Researcher: The target is a DED domain-containing protein from Bdelloidea.

Target sequence: MDQNSLRLRTLLIDIGDKLSNDDRITLGFLLADDVPRRDLDTIARDKRTSMNIIWETLINRQKITPENVDYLILRLENIRRMDLVRQLKQYSSTVKSGNPVVKSSTSSDLFNRIDP

Starting nanobody, numbered sequentially along its chain: QVQLVESGGGLVQPGGSLRLSCAASGRISSLPIMNWVRQPPGKGLEWVSGISGRGNFAVYADSVEGRFTIIRDNDKKMVYLQMTSLKTEDTAVYYCAKDYNLKILKSRPIASEGQGTQVTVSS

Predicted structure:
Amino acid sequence: MDQNSLRLRTLLIDIGDKLSNDDRITLGFLLADDVPRRDLDTIARDKRTSMNIIWETLINRQKITPENVDYLILRLENIRRMDLVRQLKQYSSTVKSGNPVVKSSTSSDLFNRIDP
Amino acid sequence: QVQLVESGGGLVQPGGSLRLSCAASGRISSLPIMNWVRQPPGKGLEWVSGISGRGNFAVYADSVEGRFTIIRDNDKKMVYLQMTSLKTEDTAVYYCAKDYNLKILKSRPIASEGQGTQVTVSS
Repeated sequence: MDQNSLRLRTLLIDIGDKLSNDDRITLGFLLADDVPRRDLDTIARDKRTSMNIIWETLINRQKITPENVDYLILRLENIRRMDLVRQLKQYSSTVKSGNPVVKSSTSSDLFNRIDP
Repeated sequence: QVQLVESGGGLVQPGGSLRLSCAASGRISSLPIMNWVRQPPGKGLEWVSGISGRGNFAVYADSVEGRFTIIRDNDKKMVYLQMTSLKTEDTAVYYCAKDYNLKILKSRPIASEGQGTQVTVSS
């Protein structure tokens, strides 16, 4: 595992620890197309279950990579966890070697699909 | 705007069944997450169930798990709540709601809901 992959996983553990149970369920609705139902049911049923199974699924399916976390940024914006969005944007700028450009321009498209 | 109209409520004995319907109208450019909430007599809103846009993920309140099933038909813009093994505590006005944030759904003022559909479970 390279250093950026370790940094990403460490960040995701911290983000998962900050999600409330209502956040987890709400996020589960936004992940339903990309995460198997069994994994979503696990986090919905038991609030003590770590989000790590969800994070690993998204990494394995290349929805989240060390170089691009926009998929998760967009979804955290939609559940209104802007504190976590800022954390991801800060990570993204450090991985891109001081280029602070964060691709967040697609958040309105997801919001329009979910709340017309 | 999306307009939501609930129907299918009624009077039923304990142990009975009902199916509630939620008809969506207006412009829908995506498949919104849909929910059922209810207001028991003299109480605030209580979340019952939610379903993802494509219908492949559904979540239920502990009090209705195993008895209620949420279903959606996106072609007809309908959401249903199939209720079985009804109990007197299920008595409430039931509303469907378009929202993906459970904290907002649980705390919304009742005035922001439509008319809903009354379910009365009584012997």

Modeller: Every structure and change in binding described here is predicted, not measured.

Researcher: Does P to L at position 32 make the nanobody a weaker binder?

Modeller: Not weaker, just equivalent in the prediction. Neither side chain makes a lasting contact with the target. Binder F57 picks up target A32, but the start remains the running best.

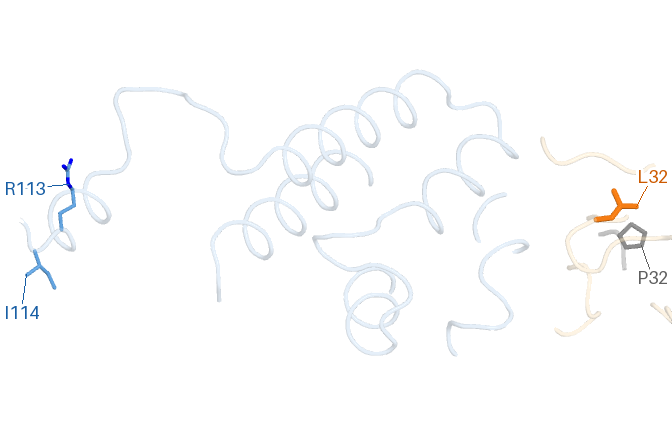
P to L at position 32 near target R113 and I114, with the old side chain gray, the new one orange and target residues blue. Only one of the repeated predictions is pictured each time, with dashes for its possible hydrogen bonds; the text counts only contacts that most of the models share.

Researcher: True or false: the design with I to L at position 33 binds about as well as the running best?

Modeller: True, as modelled, so it is not kept. Isoleucine rests against target F29 and L30, while leucine reaches only F29. Keeping a hydrophobic contact with that ring may be enough.

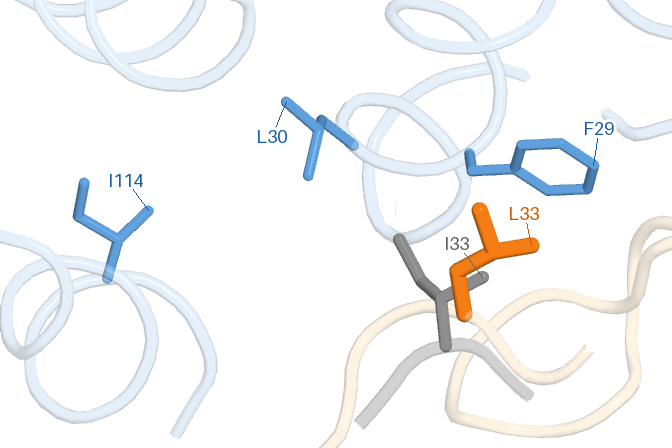
I to L at position 33, with target F29, L30 and I114.

Researcher: Which way does binding move with I to V at position 51 and S to Y at position 52?

Modeller: Downward: predicted binding deteriorates. Binder I51 grazes target F29 and S52 sits against it, but the variant has no reliable placement. Tyrosine may be too large for the serine's space, though the two mutations are not separated.

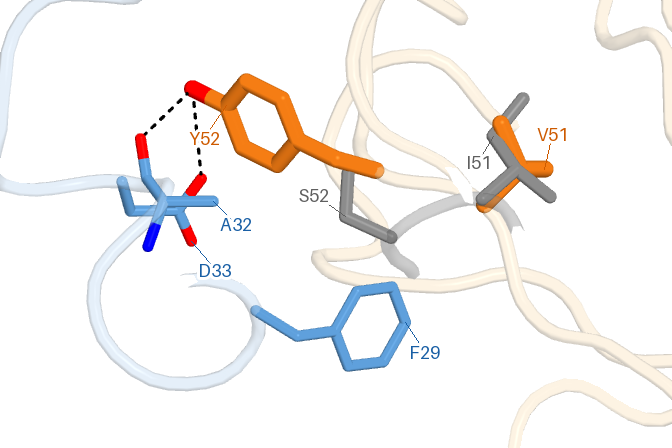
I to V at position 51 and S to Y at position 52, with target F29, A32 and D33.

Researcher: Do I to F at position 51 and Y to L at position 100 weaken binding?

Modeller: Yes, it is predicted to weaken. Binder Y100 lies against target N78 and hydrogen-bonds through its backbone to target T26, while I51 skims target F29. The new arrangement is uncertain, so contacts cannot tell us which mutation costs more.

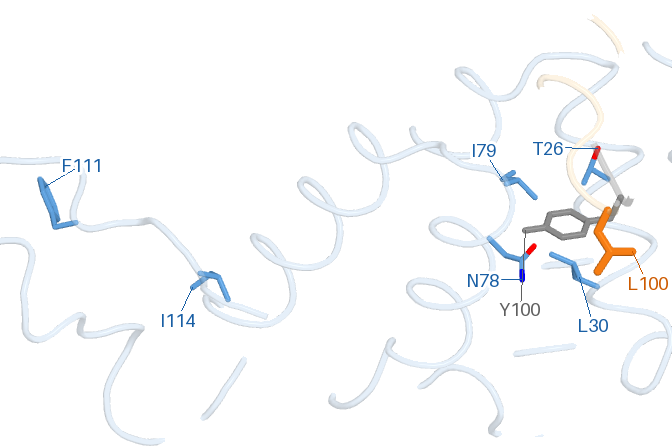
Y to L at position 100, with target T26, L30, N78 and I79.

Researcher: G to R at position 50 leaves binding about the same. True or false?

Modeller: False; the variant is expected to bind worse. The glycine just brushes target F29, and with arginine no convincing complex emerges. There is probably little room for a side chain beside that ring.

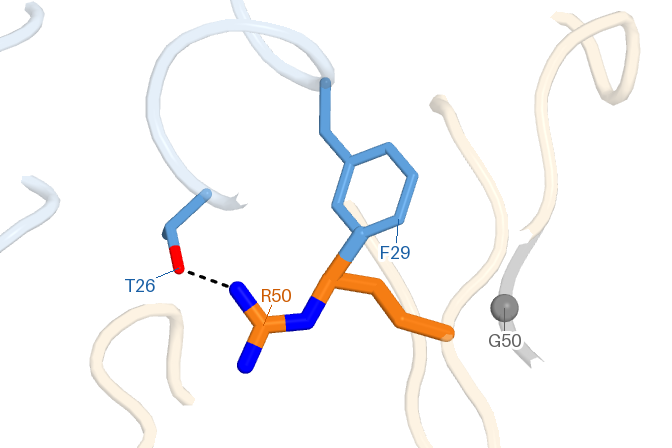
G to R at position 50, with target T26 and F29.

Researcher: What is the direction of any change for Y to F at position 100?

Modeller: Upward: computed binding improves, and this becomes the running best. The ring stays against target N78, the backbone hydrogen bond to target T26 goes, and binder P32 gains target L30. Dropping the hydroxyl may suit this partly hydrophobic patch.

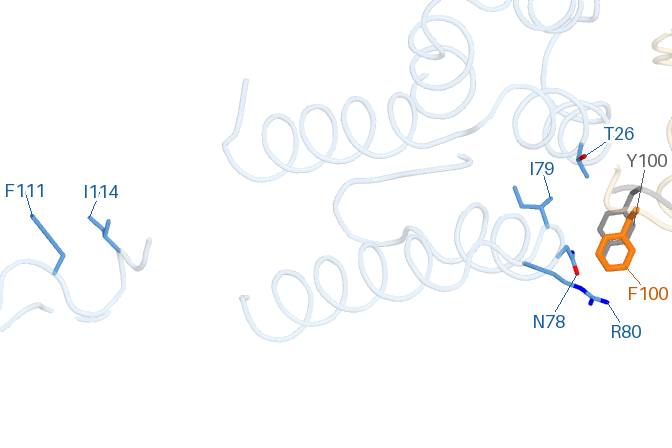
Y to F at position 100, with target T26, N78, I79 and R80.

Researcher: Is the binder weaker with I to F at position 33 and N to R at position 56?

Modeller: Yes, far weaker by prediction. Binder I33 meets target F29, and N56 hydrogen-bonds to the backbone of target A32. The variant cannot be placed with confidence; either larger side chain might crowd the interface.

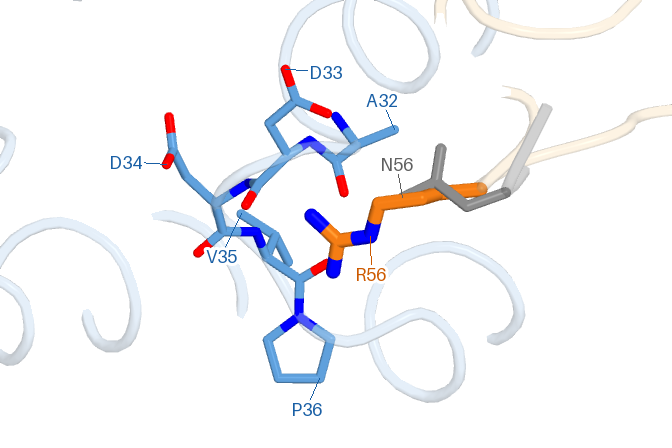
N to R at position 56, laid onto the earlier design's pose, with target A32, D33 and D34.

Researcher: Suppose I claim that G to W at position 50 with K to R at position 106 matches the running best.

Modeller: False; modelled binding is far worse. Binder K106 forms a salt bridge with target D22, and the variant's contacts are unresolved. Arginine keeps the charge, so I suspect tryptophan's bulk beside target F29, although this pair does not isolate it.

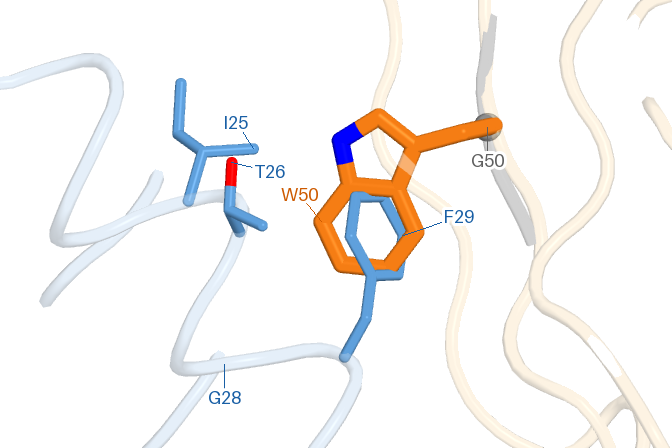
G to W at position 50, laid onto the earlier design's pose, with target I25, T26, G28 and F29.

Researcher: Where does binding go with I to V at position 33 and L to I at position 102?

Modeller: Upward in the prediction, and both mutations carry forward. Position 33 keeps target F29, while 102 keeps target D22 and I25 and gains a backbone hydrogen bond to T26. The binder shifts, bringing its F100 onto target T26 and L30 and its N101 onto T26. Binder P32 loses target L30, and N101 its hydrogen bond to target I79. The reshaped side chains may seat better on the helix, but neither earns the credit alone.

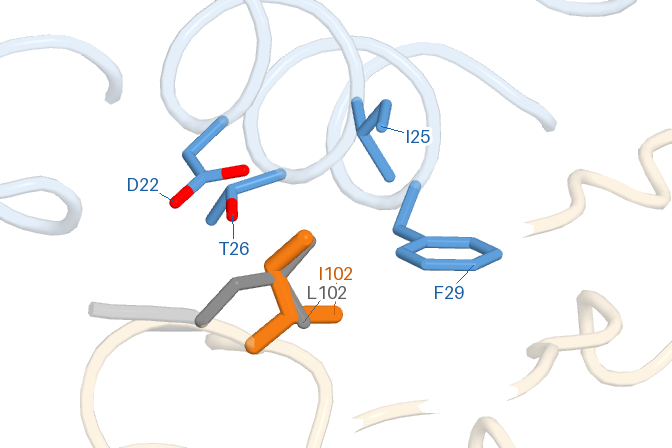
L to I at position 102, with target D22, I25, T26 and F29.

Researcher: Does N to S at position 101 weaken the binder?

Modeller: No, it is computed to be equivalent, and N101 stays. Asparagine rests on target T26, whereas serine only grazes T26, I79 and R80. Binder F100 and K103 lose some packing while P32, W47 and S52 gain some, which may balance out.

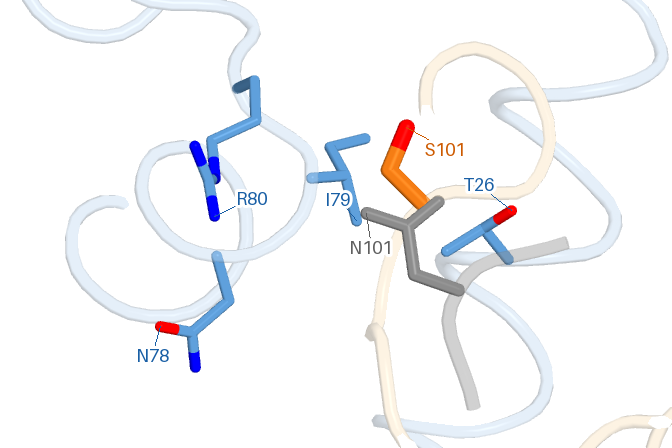
N to S at position 101, with target T26, N78, I79 and R80.

Researcher: True or false: R to Y at position 54 makes little difference?

Modeller: False; predicted binding is worse. Arginine forms a salt bridge with D33 in a target loop, and neutral tyrosine hardly reaches it. Losing the charge pair is the likely cost.

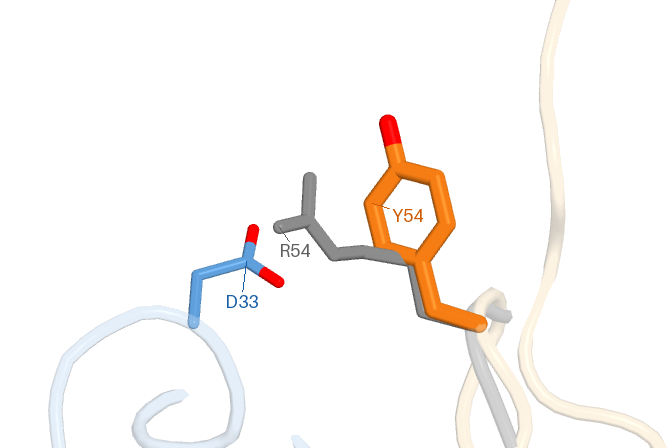
R to Y at position 54 beside target D33, with the old binder laid onto the new pose.

Researcher: Which direction for F to H at position 100 with I to P at position 102?

Modeller: Steeply downward, as modelled. Binder F100 covers target T26, L30 and N78, and I102 lies along target D22 and I25. The variant has no dependable pose. A more polar ring, a constrained backbone or both could be responsible.

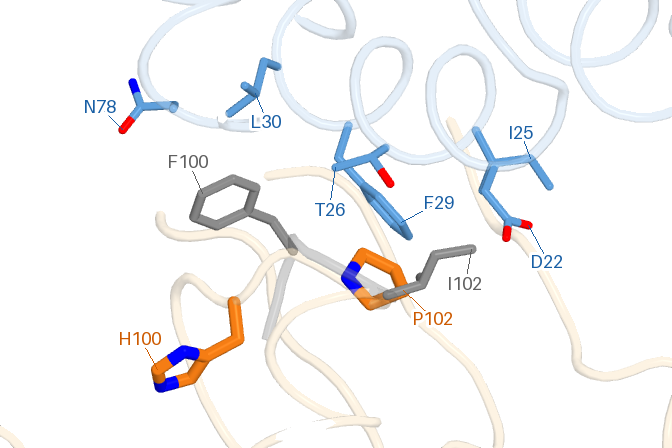
F to H at position 100 and I to P at position 102, with target D22, I25, T26, L30 and N78.

Researcher: Does I to P at position 102 alone give a weaker binder?

Modeller: Yes, far weaker in the prediction, so proline suffices without histidine. Again the placement is uncertain. Proline restricts the backbone and lacks an amide hydrogen, which may disrupt both the loop's packing and its hydrogen bond to target T26.

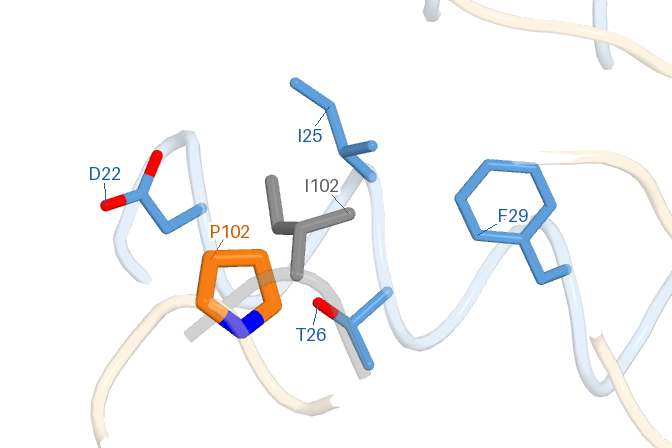
I to P at position 102, with target D22, I25, T26 and F29.

Researcher: R to D at position 54 with V to F at position 59 binds about like the running best. True or false?

Modeller: False; it is expected to bind far worse. The salt bridge to target D33 disappears, and position 59 leaves target I25, F29 and A44 for L74 and R75 in a different pose. Charge repulsion at 54 or excess bulk at 59 could displace the binder.

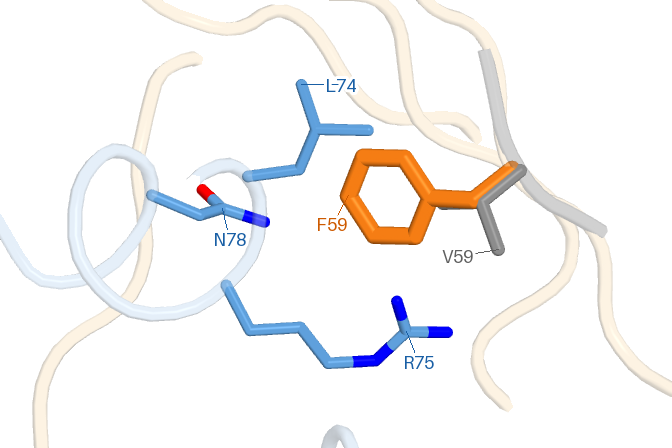
V to F at position 59 near target L74, R75 and N78, with the old binder laid onto the new pose.

Researcher: How does binding move with G to Y at position 50 and F to S at position 57?

Modeller: Sharply downward, by computation. Binder F57 spans target G28, F29, L40, I43 and A44, and the variant finds no trustworthy fit. Serine probably leaves that hydrophobic surface uncovered while tyrosine crowds target F29, but their shares are unknown.

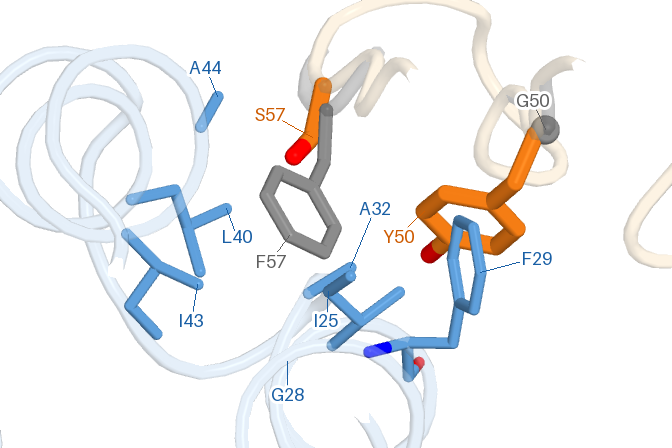
G to Y at position 50 and F to S at position 57, laid onto the earlier design's pose, with target G28, F29, L40, I43 and A44.

Researcher: Do F to I at position 100 and K to R at position 103 weaken binding?

Modeller: No, predicted binding is in fact stronger, making this the running best. Isoleucine only skims target T26, L30 and N78, where phenylalanine packs. Arginine keeps lysine's salt bridge to target D23 but drops its contacts with D22 and I79. The binder shifts: its W47 meets target F29, its I104 meets target R80, and its N101 trades target T26 for a hydrogen bond to the I79 backbone. The gain may come from this reseating, with neither mutation isolated.

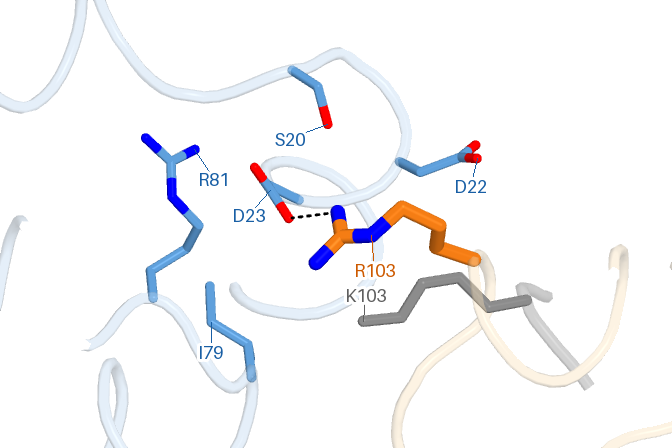
K to R at position 103, with target S20, D22, D23, I79 and R81.

Researcher: True or false: D to T at position 99 with N to H at position 101 leaves binding about equal?

Modeller: False; modelled binding is far worse. Position 99 makes no lasting target contact either way. Histidine hydrogen-bonds to the backbone of target N78 instead of I79, and leans on I79 and R80. Binder W47 and I104 lose contacts while N56 and I100 gain some, so the contacts do not explain so large a drop.

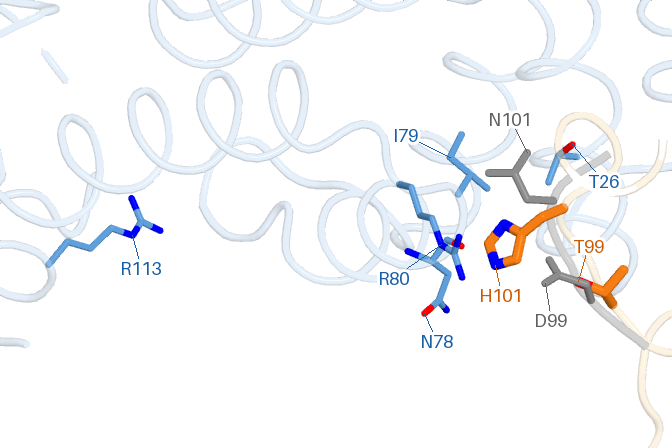
D to T at position 99 and N to H at position 101, with target T26, N78, I79 and R80.

Researcher: Which way does binding go with I to F at position 28 and G to V at position 50?

Modeller: Far downward in the prediction, with no reliable pose. Binder I28 has no steady partner on the target, while G50 borders target F29. Even valine may be too large there, consistent with the other replacements of G50, though position 28 could contribute.

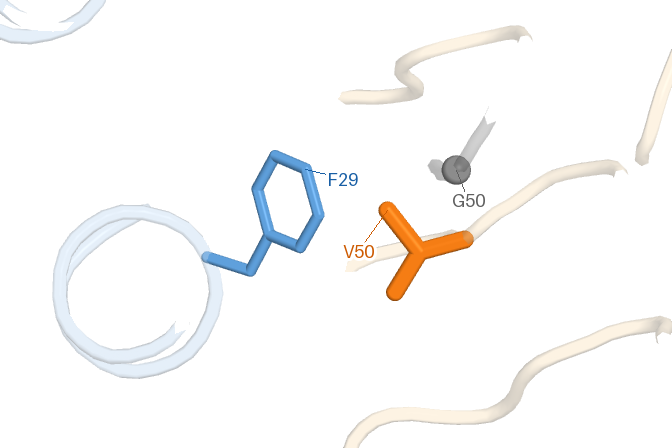
G to V at position 50, with target F29.

Researcher: Which design is best overall?

Modeller: The one combining I to V at position 33, Y to I at position 100, L to I at position 102 and K to R at position 103. It is predicted to bind far better than the start, with a confidently modelled interface.

Its sequence: QVQLVESGGGLVQPGGSLRLSCAASGRISSLPVMNWVRQPPGKGLEWVSGISGRGNFAVYADSVEGRFTIIRDNDKKMVYLQMTSLKTEDTAVYYCAKDINIRILKSRPIASEGQGTQVTVSS

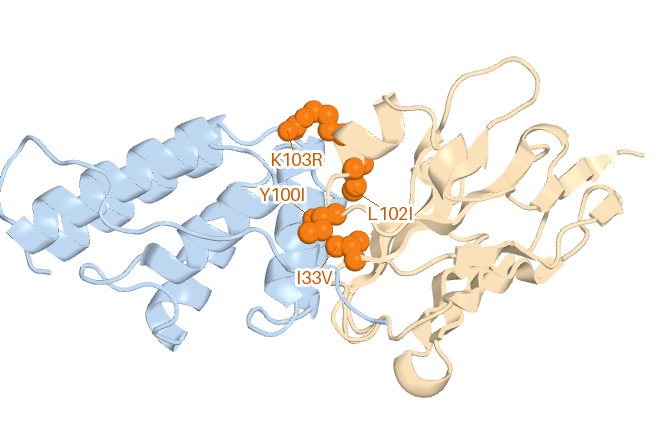
The whole final complex, with the target pale blue, the binder pale orange and side chains that differ from the start as orange spheres.

Researcher: What does this target want from a binder?

Modeller: The predictions favor hydrophobic cover for the helix bearing target I25 and F29: aromatic W47 and F57, and aliphatic V33, V59 and I102, with small residues at binder positions 50 and 52. Position 100 needs neither a hydroxyl nor, at least alongside R103, a ring.

Around that core, they favor positive side chains facing the target's aspartates: binder R54 with D33, R103 with D23 and K106 with D22. Binder D62 pairs with target K47, and binder N56 and N101 hydrogen-bond to the target backbone at A32 and I79.

The clearest things to avoid are bulk at 50, proline at 102 and losing the positive charge at 54. Larger residues at 52, 56 or 59, serine at 57, and threonine at 99 with histidine at 101 also look unfavorable, though that evidence comes only from paired mutations.